# Designing a nanobody against toxin ParE1

The target is ParE1, a toxin from Cyanobacteriota. The binding site combines a strand near its N-terminus with neighbouring helices, offering both backbone hydrogen bonds and nonpolar surface.

Target sequence: MNNCFLSRQASQDLDAISDYFLARNIEAGERICLEFTQKCEKLMRFPKLGRSYDAIRSGMRGLPLEGYIIFYQVVDDGVEILRVLGGRQNLEEIFSD

The binder is a 124-residue nanobody whose three binding loops are CDR1, CDR2 and CDR3.

Starting design: EVQLVESGGGVVQPGRSLRLSCAASGFLFSVYAMHWVRQAPGKGLEWIGNIFALGSTNYNPSLKSLVTISRDDSTNTLYLQMNSLRAEDTAIYYCAKSNIIGSSDPSIGYIDYWGKGTLVTVSS

Co-folded model of the target and the binder:
Amino acid sequence: MNNCFLSRQASQDLDAISDYFLARNIEAGERICLEFTQKCEKLMRFPKLGRSYDAIRSGMRGLPLEGYIIFYQVVDDGVEILRVLGGRQNLEEIFSD
Amino acid sequence: EVQLVESGGGVVQPGRSLRLSCAASGFLFSVYAMHWVRQAPGKGLEWIGNIFALGSTNYNPSLKSLVTISRDDSTNTLYLQMNSLRAEDTAIYYCAKSNIIGSSDPSIGYIDYWGKGTLVTVSS
């Protein structure tokens, strides 16, 4: 059974990205959403497609998405999207507990 | 807040067609799988089908020849086209949102939000 789950935080990240592009460039926002969906479908088939980010959070992987990184983890029945963050953000601060 | 509002229900004669709409808000509609489910009087829930973000559809085999699901991501609207309606198609029809983006198993167990439903009555 292969699923792609969207965490609450990742959903909030996508809402913010959508709101940003609604105000500026609707076509770019539509392209990013399409690419996001296509990449999530690839992750269902190839869960280890993204690079390892173990140094920041054990088990975390990342896949690029036009100026963003899709952070995810492999779970028993698929993948879980953890965050969708811009490439200049402070990852250690964001993922620290 | 997630909202799903179905419309287009009403009384129709047997043999006619009907198109239901579901207006979605409060979430990024274009990335989620969406479902139609119905409940006839005195019966349990019957899954009609779903549609994924990239447009692939899955249907209940018993309904496959009678229904078509489509989505319009520019208007955040889900559609159900029903043809050759019969008395047994009388039901409350629900729009539903999944908490997953994709699945190899289209199950109503992953539905996290439901609309209030729209009543379709097929009667002469």

Nothing here is measured: all structures and binding outcomes are computed predictions. Residues are numbered sequentially along each chain, not by an antibody scheme. Each mutant is made from, and compared with, the best design so far, initially the starting design.

## S104Q

Binder S104, in CDR3, hydrogen-bonds to the backbone of target N2 through both its backbone and its side chain. Does S104Q sacrifice predicted binding strength?

Result: No, predicted strength is preserved. Glutamine keeps the backbone bond and rests against N2, perhaps offsetting the lost hydroxyl bond. The substitution is not kept.

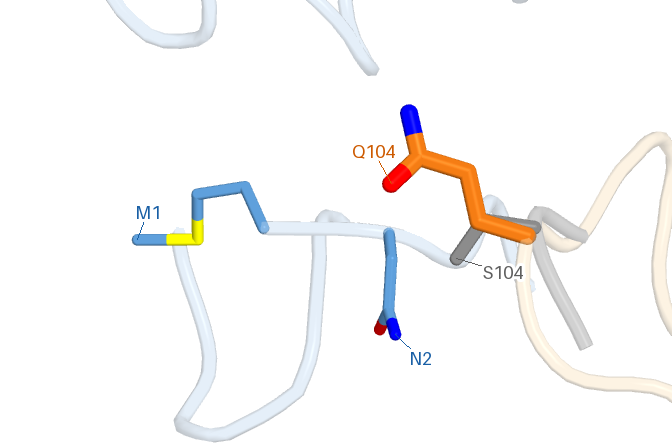
S104Q beside target M1 and N2, with the old side chain gray, the new one orange and target residues blue. Throughout, dashed lines are the polar contacts of just the one model drawn; some don't hold up in repeat predictions, and the text doesn't count them.

## D105M

Binder D105, in CDR3, only grazes target M1. Is D105M likely to harm binding?

Result: No, it is predicted to be neutral. Methionine finds no lasting partner, which may explain why the nonpolar side chain adds nothing. Elsewhere, binder V31 gains contact with target C33. D105 stays.

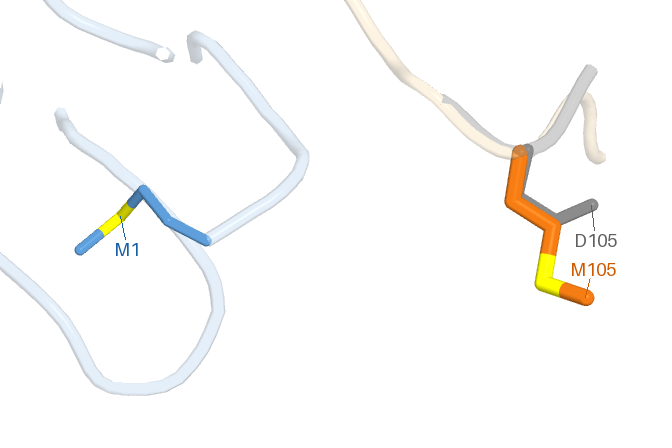
D105M with target M1.

## A53L and L54H

In CDR2, binder A53 lies against target T37, and L54 against target T37, Q38 and E41. Do A53L and L54H leave predicted binding unchanged?

Result: No, predicted binding goes down, and the pair is dropped. The mutant cannot be placed reliably on the target. Crowding by the larger leucine or the polarity of histidine could be responsible, but neither is tested alone.

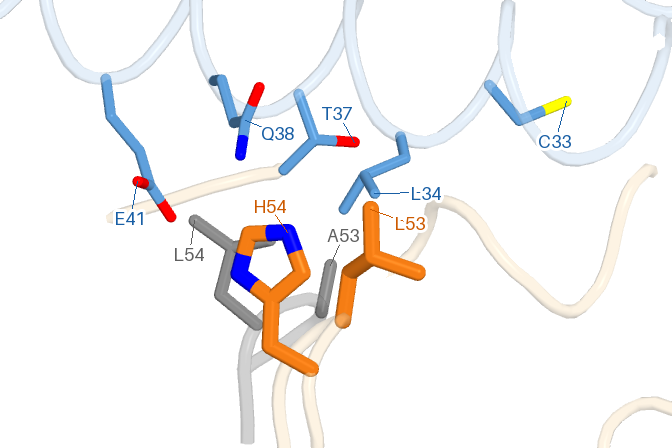
A53L and L54H with target C33, L34, T37, Q38 and E41.

## S104L

Binder S104 offers target N2 a hydroxyl, which leucine lacks. Can you tell whether S104L improves or worsens predicted binding?

Result: Neither; the prediction looks neutral. The backbone bond to N2 survives, suggesting that the hydroxyl is dispensable in this design. Leucine is not adopted.

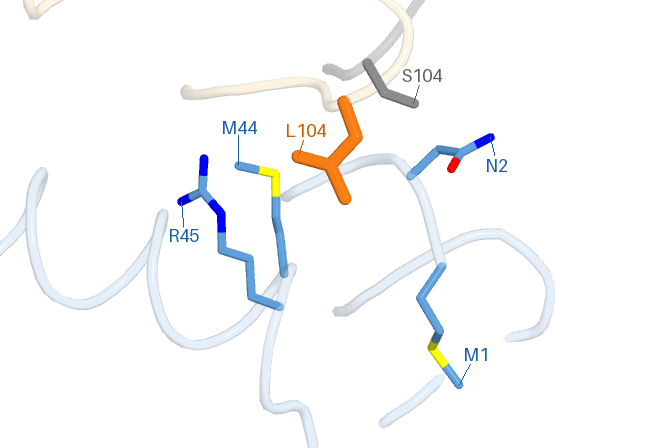
S104L with target M1, N2, M44 and R45.

## V31L

Binder V31, in CDR1, lightly brushes target C33, F36 and T37. Does the longer side chain of V31L sacrifice predicted strength?

Result: No, modelled strength holds. Leucine reaches target L14, C33 and F36, but the added nonpolar contact brings no clear advantage. V31 stays.

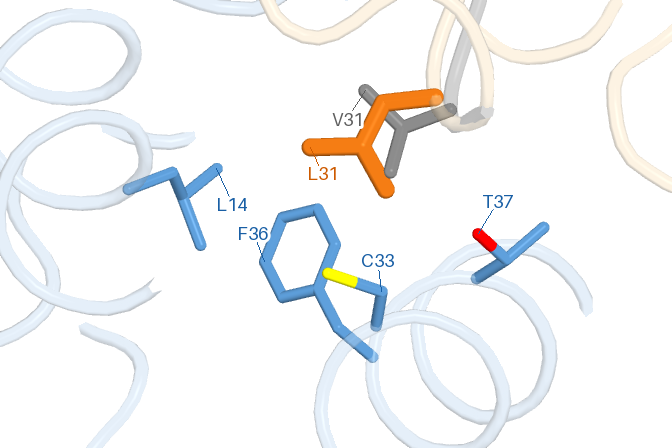
V31L with target L14, C33, F36 and T37.

## L28I and S104R

Binder L28, in CDR1, sits against target L14, S18 and C33, while binder S104 bonds to target N2. Are L28I and S104R likely to be harmful?

Result: No, the pair is expected to be neutral. Isoleucine keeps leucine's partners and adds target D15, arginine retains the backbone bond, and binder V31 meets target C33. The main interactions seem conserved. Neither substitution is kept.

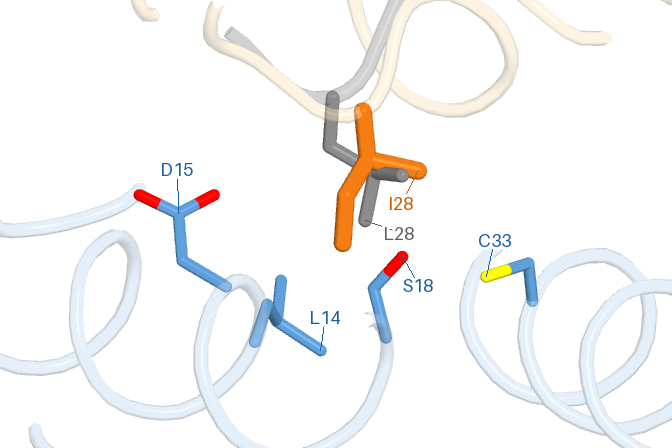
L28I with target L14, D15, S18 and C33.

## L54R and I100W

Binder L54 touches target T37, Q38 and E41, and binder I100, in CDR3, leans on target F5. Do L54R and I100W leave computed binding unchanged?

Result: No, computed binding falls, and both are discarded. No dependable bound arrangement emerges. Arginine might in principle pair with E41, but either bulky replacement could fit poorly, and their effects cannot be separated.

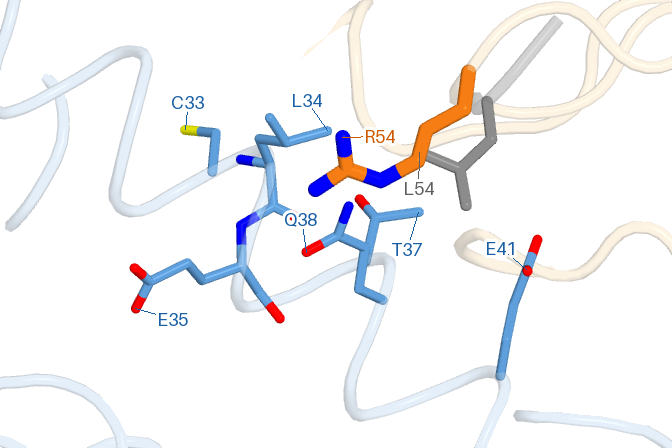
L54R, overlaid on the earlier design's pose, near target L34, T37, Q38 and E41.

## L28T and F52W

Binder L28 contacts target L14, S18 and C33, whereas binder F52, in CDR2, has no stable target partner. Do L28T and F52W improve or worsen predicted binding?

Result: Neither; they look neutral in the prediction. Threonine trades packing for hydrogen bonds to target D15, possibly an even exchange, and tryptophan remains unengaged. Binder V31 gains target C33, while binder L54 loses target E41. The pair is set aside.

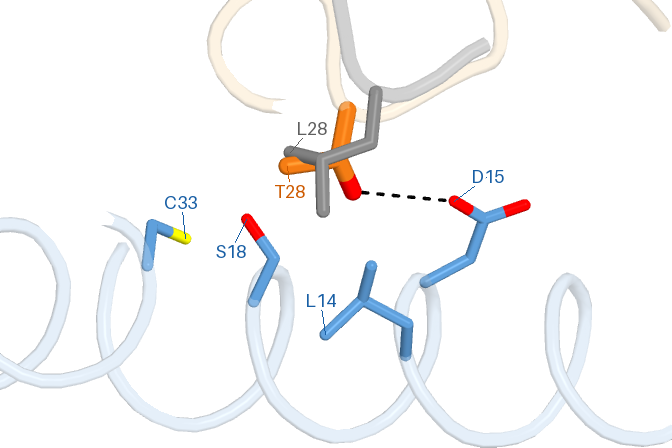
L28T with target L14, D15, S18 and C33.

## L54F

Binder L54 lies along a target helix at T37, Q38 and E41. Does the aromatic ring of L54F sacrifice predicted strength?

Result: No, predicted strength is maintained. Phenylalanine keeps T37 and E41 but loses Q38, and binder V31 picks up T37. This surface seems to accept a larger nonpolar group without rewarding it. L54 stays.

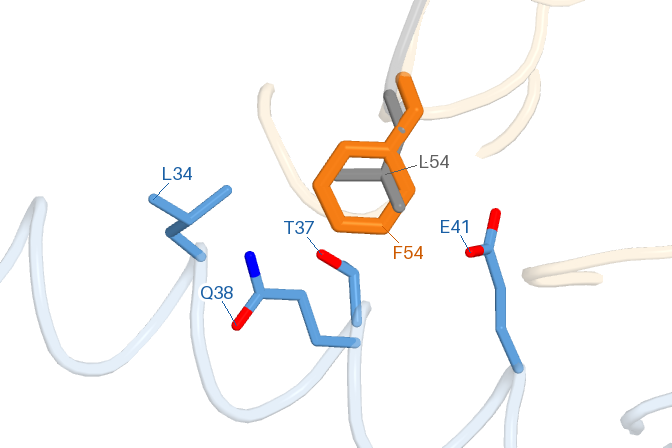
L54F with target L34, T37, Q38 and E41.

## S103G

Binder S103, in CDR3, hydrogen-bonds to target N3. Is S103G, which removes the side chain, likely to harm binding?

Result: No, the computed effect is neutral. Glycine loses the bond and only skims target N2, N3 and M44, so that bond probably contributes little here. S103 stays.

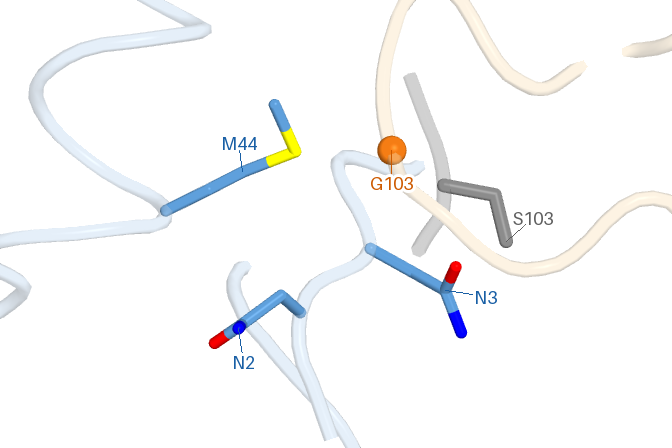
S103G with target N2, N3 and M44.

## S30L and I101E

Binder S30, in CDR1, grazes target C33 and T37. Binder I101, in CDR3, pairs its backbone with target C4 and nestles among target C4, L6, F36 and C40. Do S30L and I101E leave predicted binding unchanged?

Result: No, predicted binding drops, and the mutant has no reliable placement. Putting a charged glutamate in a nonpolar pocket is a plausible cause, although S30L may contribute. Neither is carried forward.

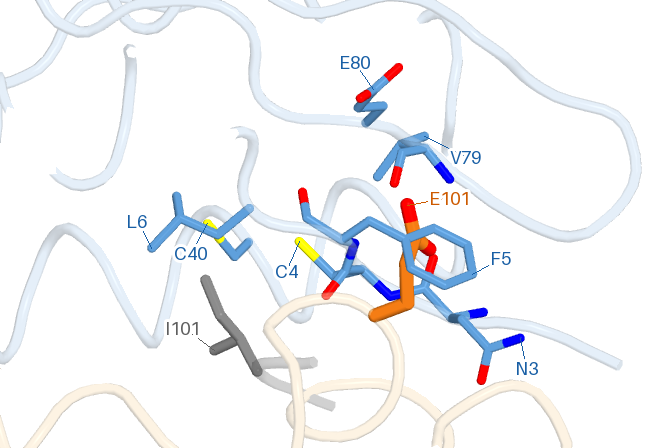
I101E, overlaid on the earlier design's pose, near target C4, F5, L6 and C40.

## N99G

Binder N99, in CDR3, makes only glancing contact with target F5 and L6. Can you tell whether N99G improves or worsens modelled binding?

Result: Neither; modelled binding is about the same. Glycine brushes the same residues, suggesting that the asparagine side chain does little. The substitution is not kept.

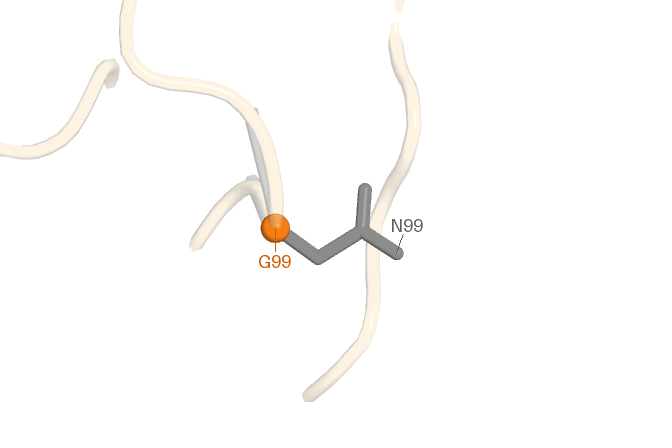
N99G, with no target residue near enough to draw.

## I101V and G102S

In CDR3, binder I101 and G102 both form backbone bonds with target C4, and I101 also contacts target C4, L6, F36 and C40. Do I101V and G102S sacrifice predicted strength?

Result: No, predicted strength improves greatly, making this the best design so far. Both backbone bonds persist, and valine sits against target L6, F36, T37 and C40. Binder V31 and S103 gain packing with target C33 and N3 respectively, and binder Y110, in CDR3, gains a hydrogen bond to target D77.

The smaller valine may seat better in the pocket, and serine, being less flexible than glycine, may steady the loop along the target strand. Neither substitution can be credited alone.

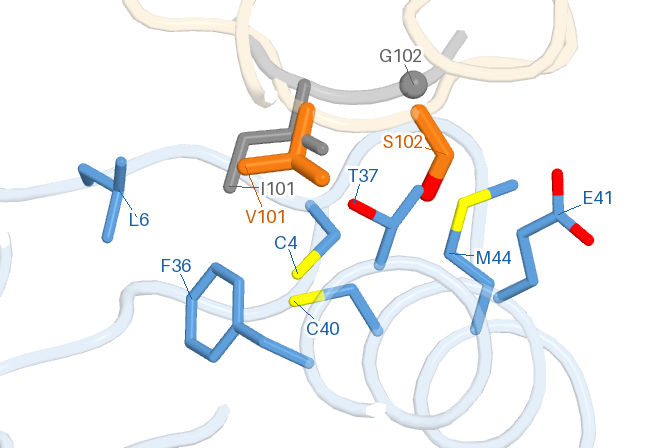
I101V and G102S near target C4, L6, F36, T37 and C40.

## D105Y

Binder D105 now lightly touches target N2 and N3. Is D105Y likely to harm binding?

Result: Yes, it is predicted to be harmful, so D105 stays. Tyrosine makes no lasting contact, binder S104 loses its side-chain bond to target N2, and binder Y110 leaves target F5. Since methionine is tolerated here in the starting design, a disturbed loop seems a likelier cause than lost charge alone.

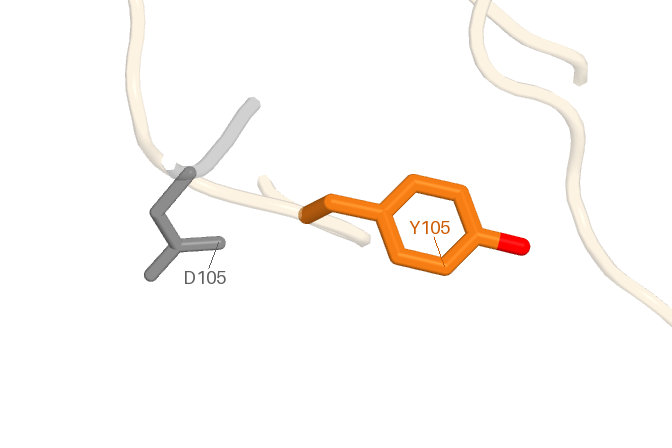
D105Y, with the old binder overlaid on the new pose and no target residue near enough to draw.

## N99I

Binder N99 now hydrogen-bonds to the backbone of target L6 through both its backbone and its side chain. Does N99I leave predicted binding unchanged?

Result: No, predicted binding goes up, and N99I joins I101V and G102S in the best design so far. Isoleucine keeps the backbone bond and presses against target F5, while binder Y110 loses contact with that ring. A branched nonpolar side chain suits both strand geometry and an aromatic neighbour, which may outweigh the lost polar bond.

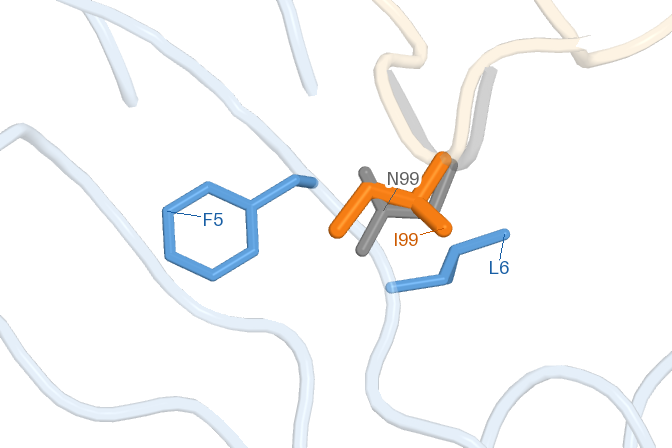
N99I with target F5 and L6.

## S104M

Binder S104 still holds target N2 through backbone and hydroxyl. Does S104M improve or worsen predicted binding?

Result: It worsens predicted binding greatly and is rejected. The binder adopts a different pose, with methionine against target M44 and the N2 bonds gone. Glutamine, leucine and arginine are tolerated in earlier mutants, so hydroxyl loss alone is a poor explanation. Methionine may favor a competing arrangement, or the revised loop may depend more on serine.

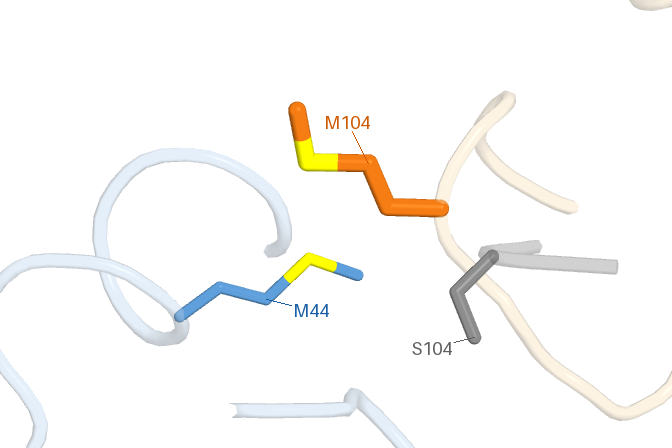
S104M with target M44, the old binder overlaid on the new pose.

## V31I and S56D

Binder V31 now rests on target C33 and F36, while binder S56, in CDR2, has no persistent target contact. Do V31I and S56D sacrifice predicted strength?

Result: No, predicted strength is preserved. Isoleucine keeps only F36, aspartate stays unengaged, and binder L28 loses a backbone hydrogen bond to target D15. These contacts appear to allow some variation. Neither substitution is kept.

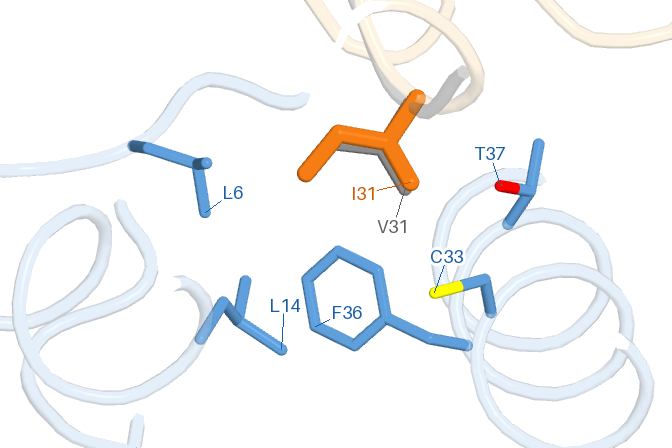
V31I with target L6, L14, C33, F36 and T37.

## The final design

The best design overall carries N99I, I101V and G102S. It is predicted to bind far better than the start, with moderate confidence in the modelled interface.

Final sequence: EVQLVESGGGVVQPGRSLRLSCAASGFLFSVYAMHWVRQAPGKGLEWIGNIFALGSTNYNPSLKSLVTISRDDSTNTLYLQMNSLRAEDTAIYYCAKSIIVSSSDPSIGYIDYWGKGTLVTVSS

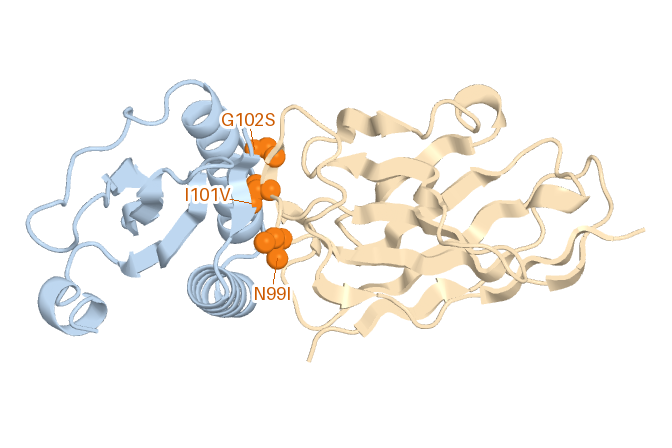
The final complex, with the target pale blue, the binder pale orange and the side chains of N99I, I101V and G102S as orange spheres.

## What ParE1 wants from a binder

The predictions favor a CDR3 that runs along the target's N-terminal strand, with backbone bonds from binder I99 to target L6, V101 and S102 to target C4, and S104 to target N2. Branched nonpolar side chains complete the fit: binder I99 and I100 cover target F5, and V101 sits among target L6, F36, T37 and C40. Valine at 101 and serine at 102 are favored as a pair. Binder S103 and Y110 add polar contacts to target N3, and Y110 also bonds to target D77.

On the helices, binder L28, V31, A53 and L54 supply packing, and Y32 hydrogen-bonds to target S11. Positions 28, 31 and 54 accept some similar side chains without predicted gain.

The predictions argue against methionine at 104 and tyrosine at 105 in the revised loop. They also suggest avoiding charge at 101, extra bulk at 53 or 100, and histidine or arginine at 54, though that evidence comes only from paired substitutions.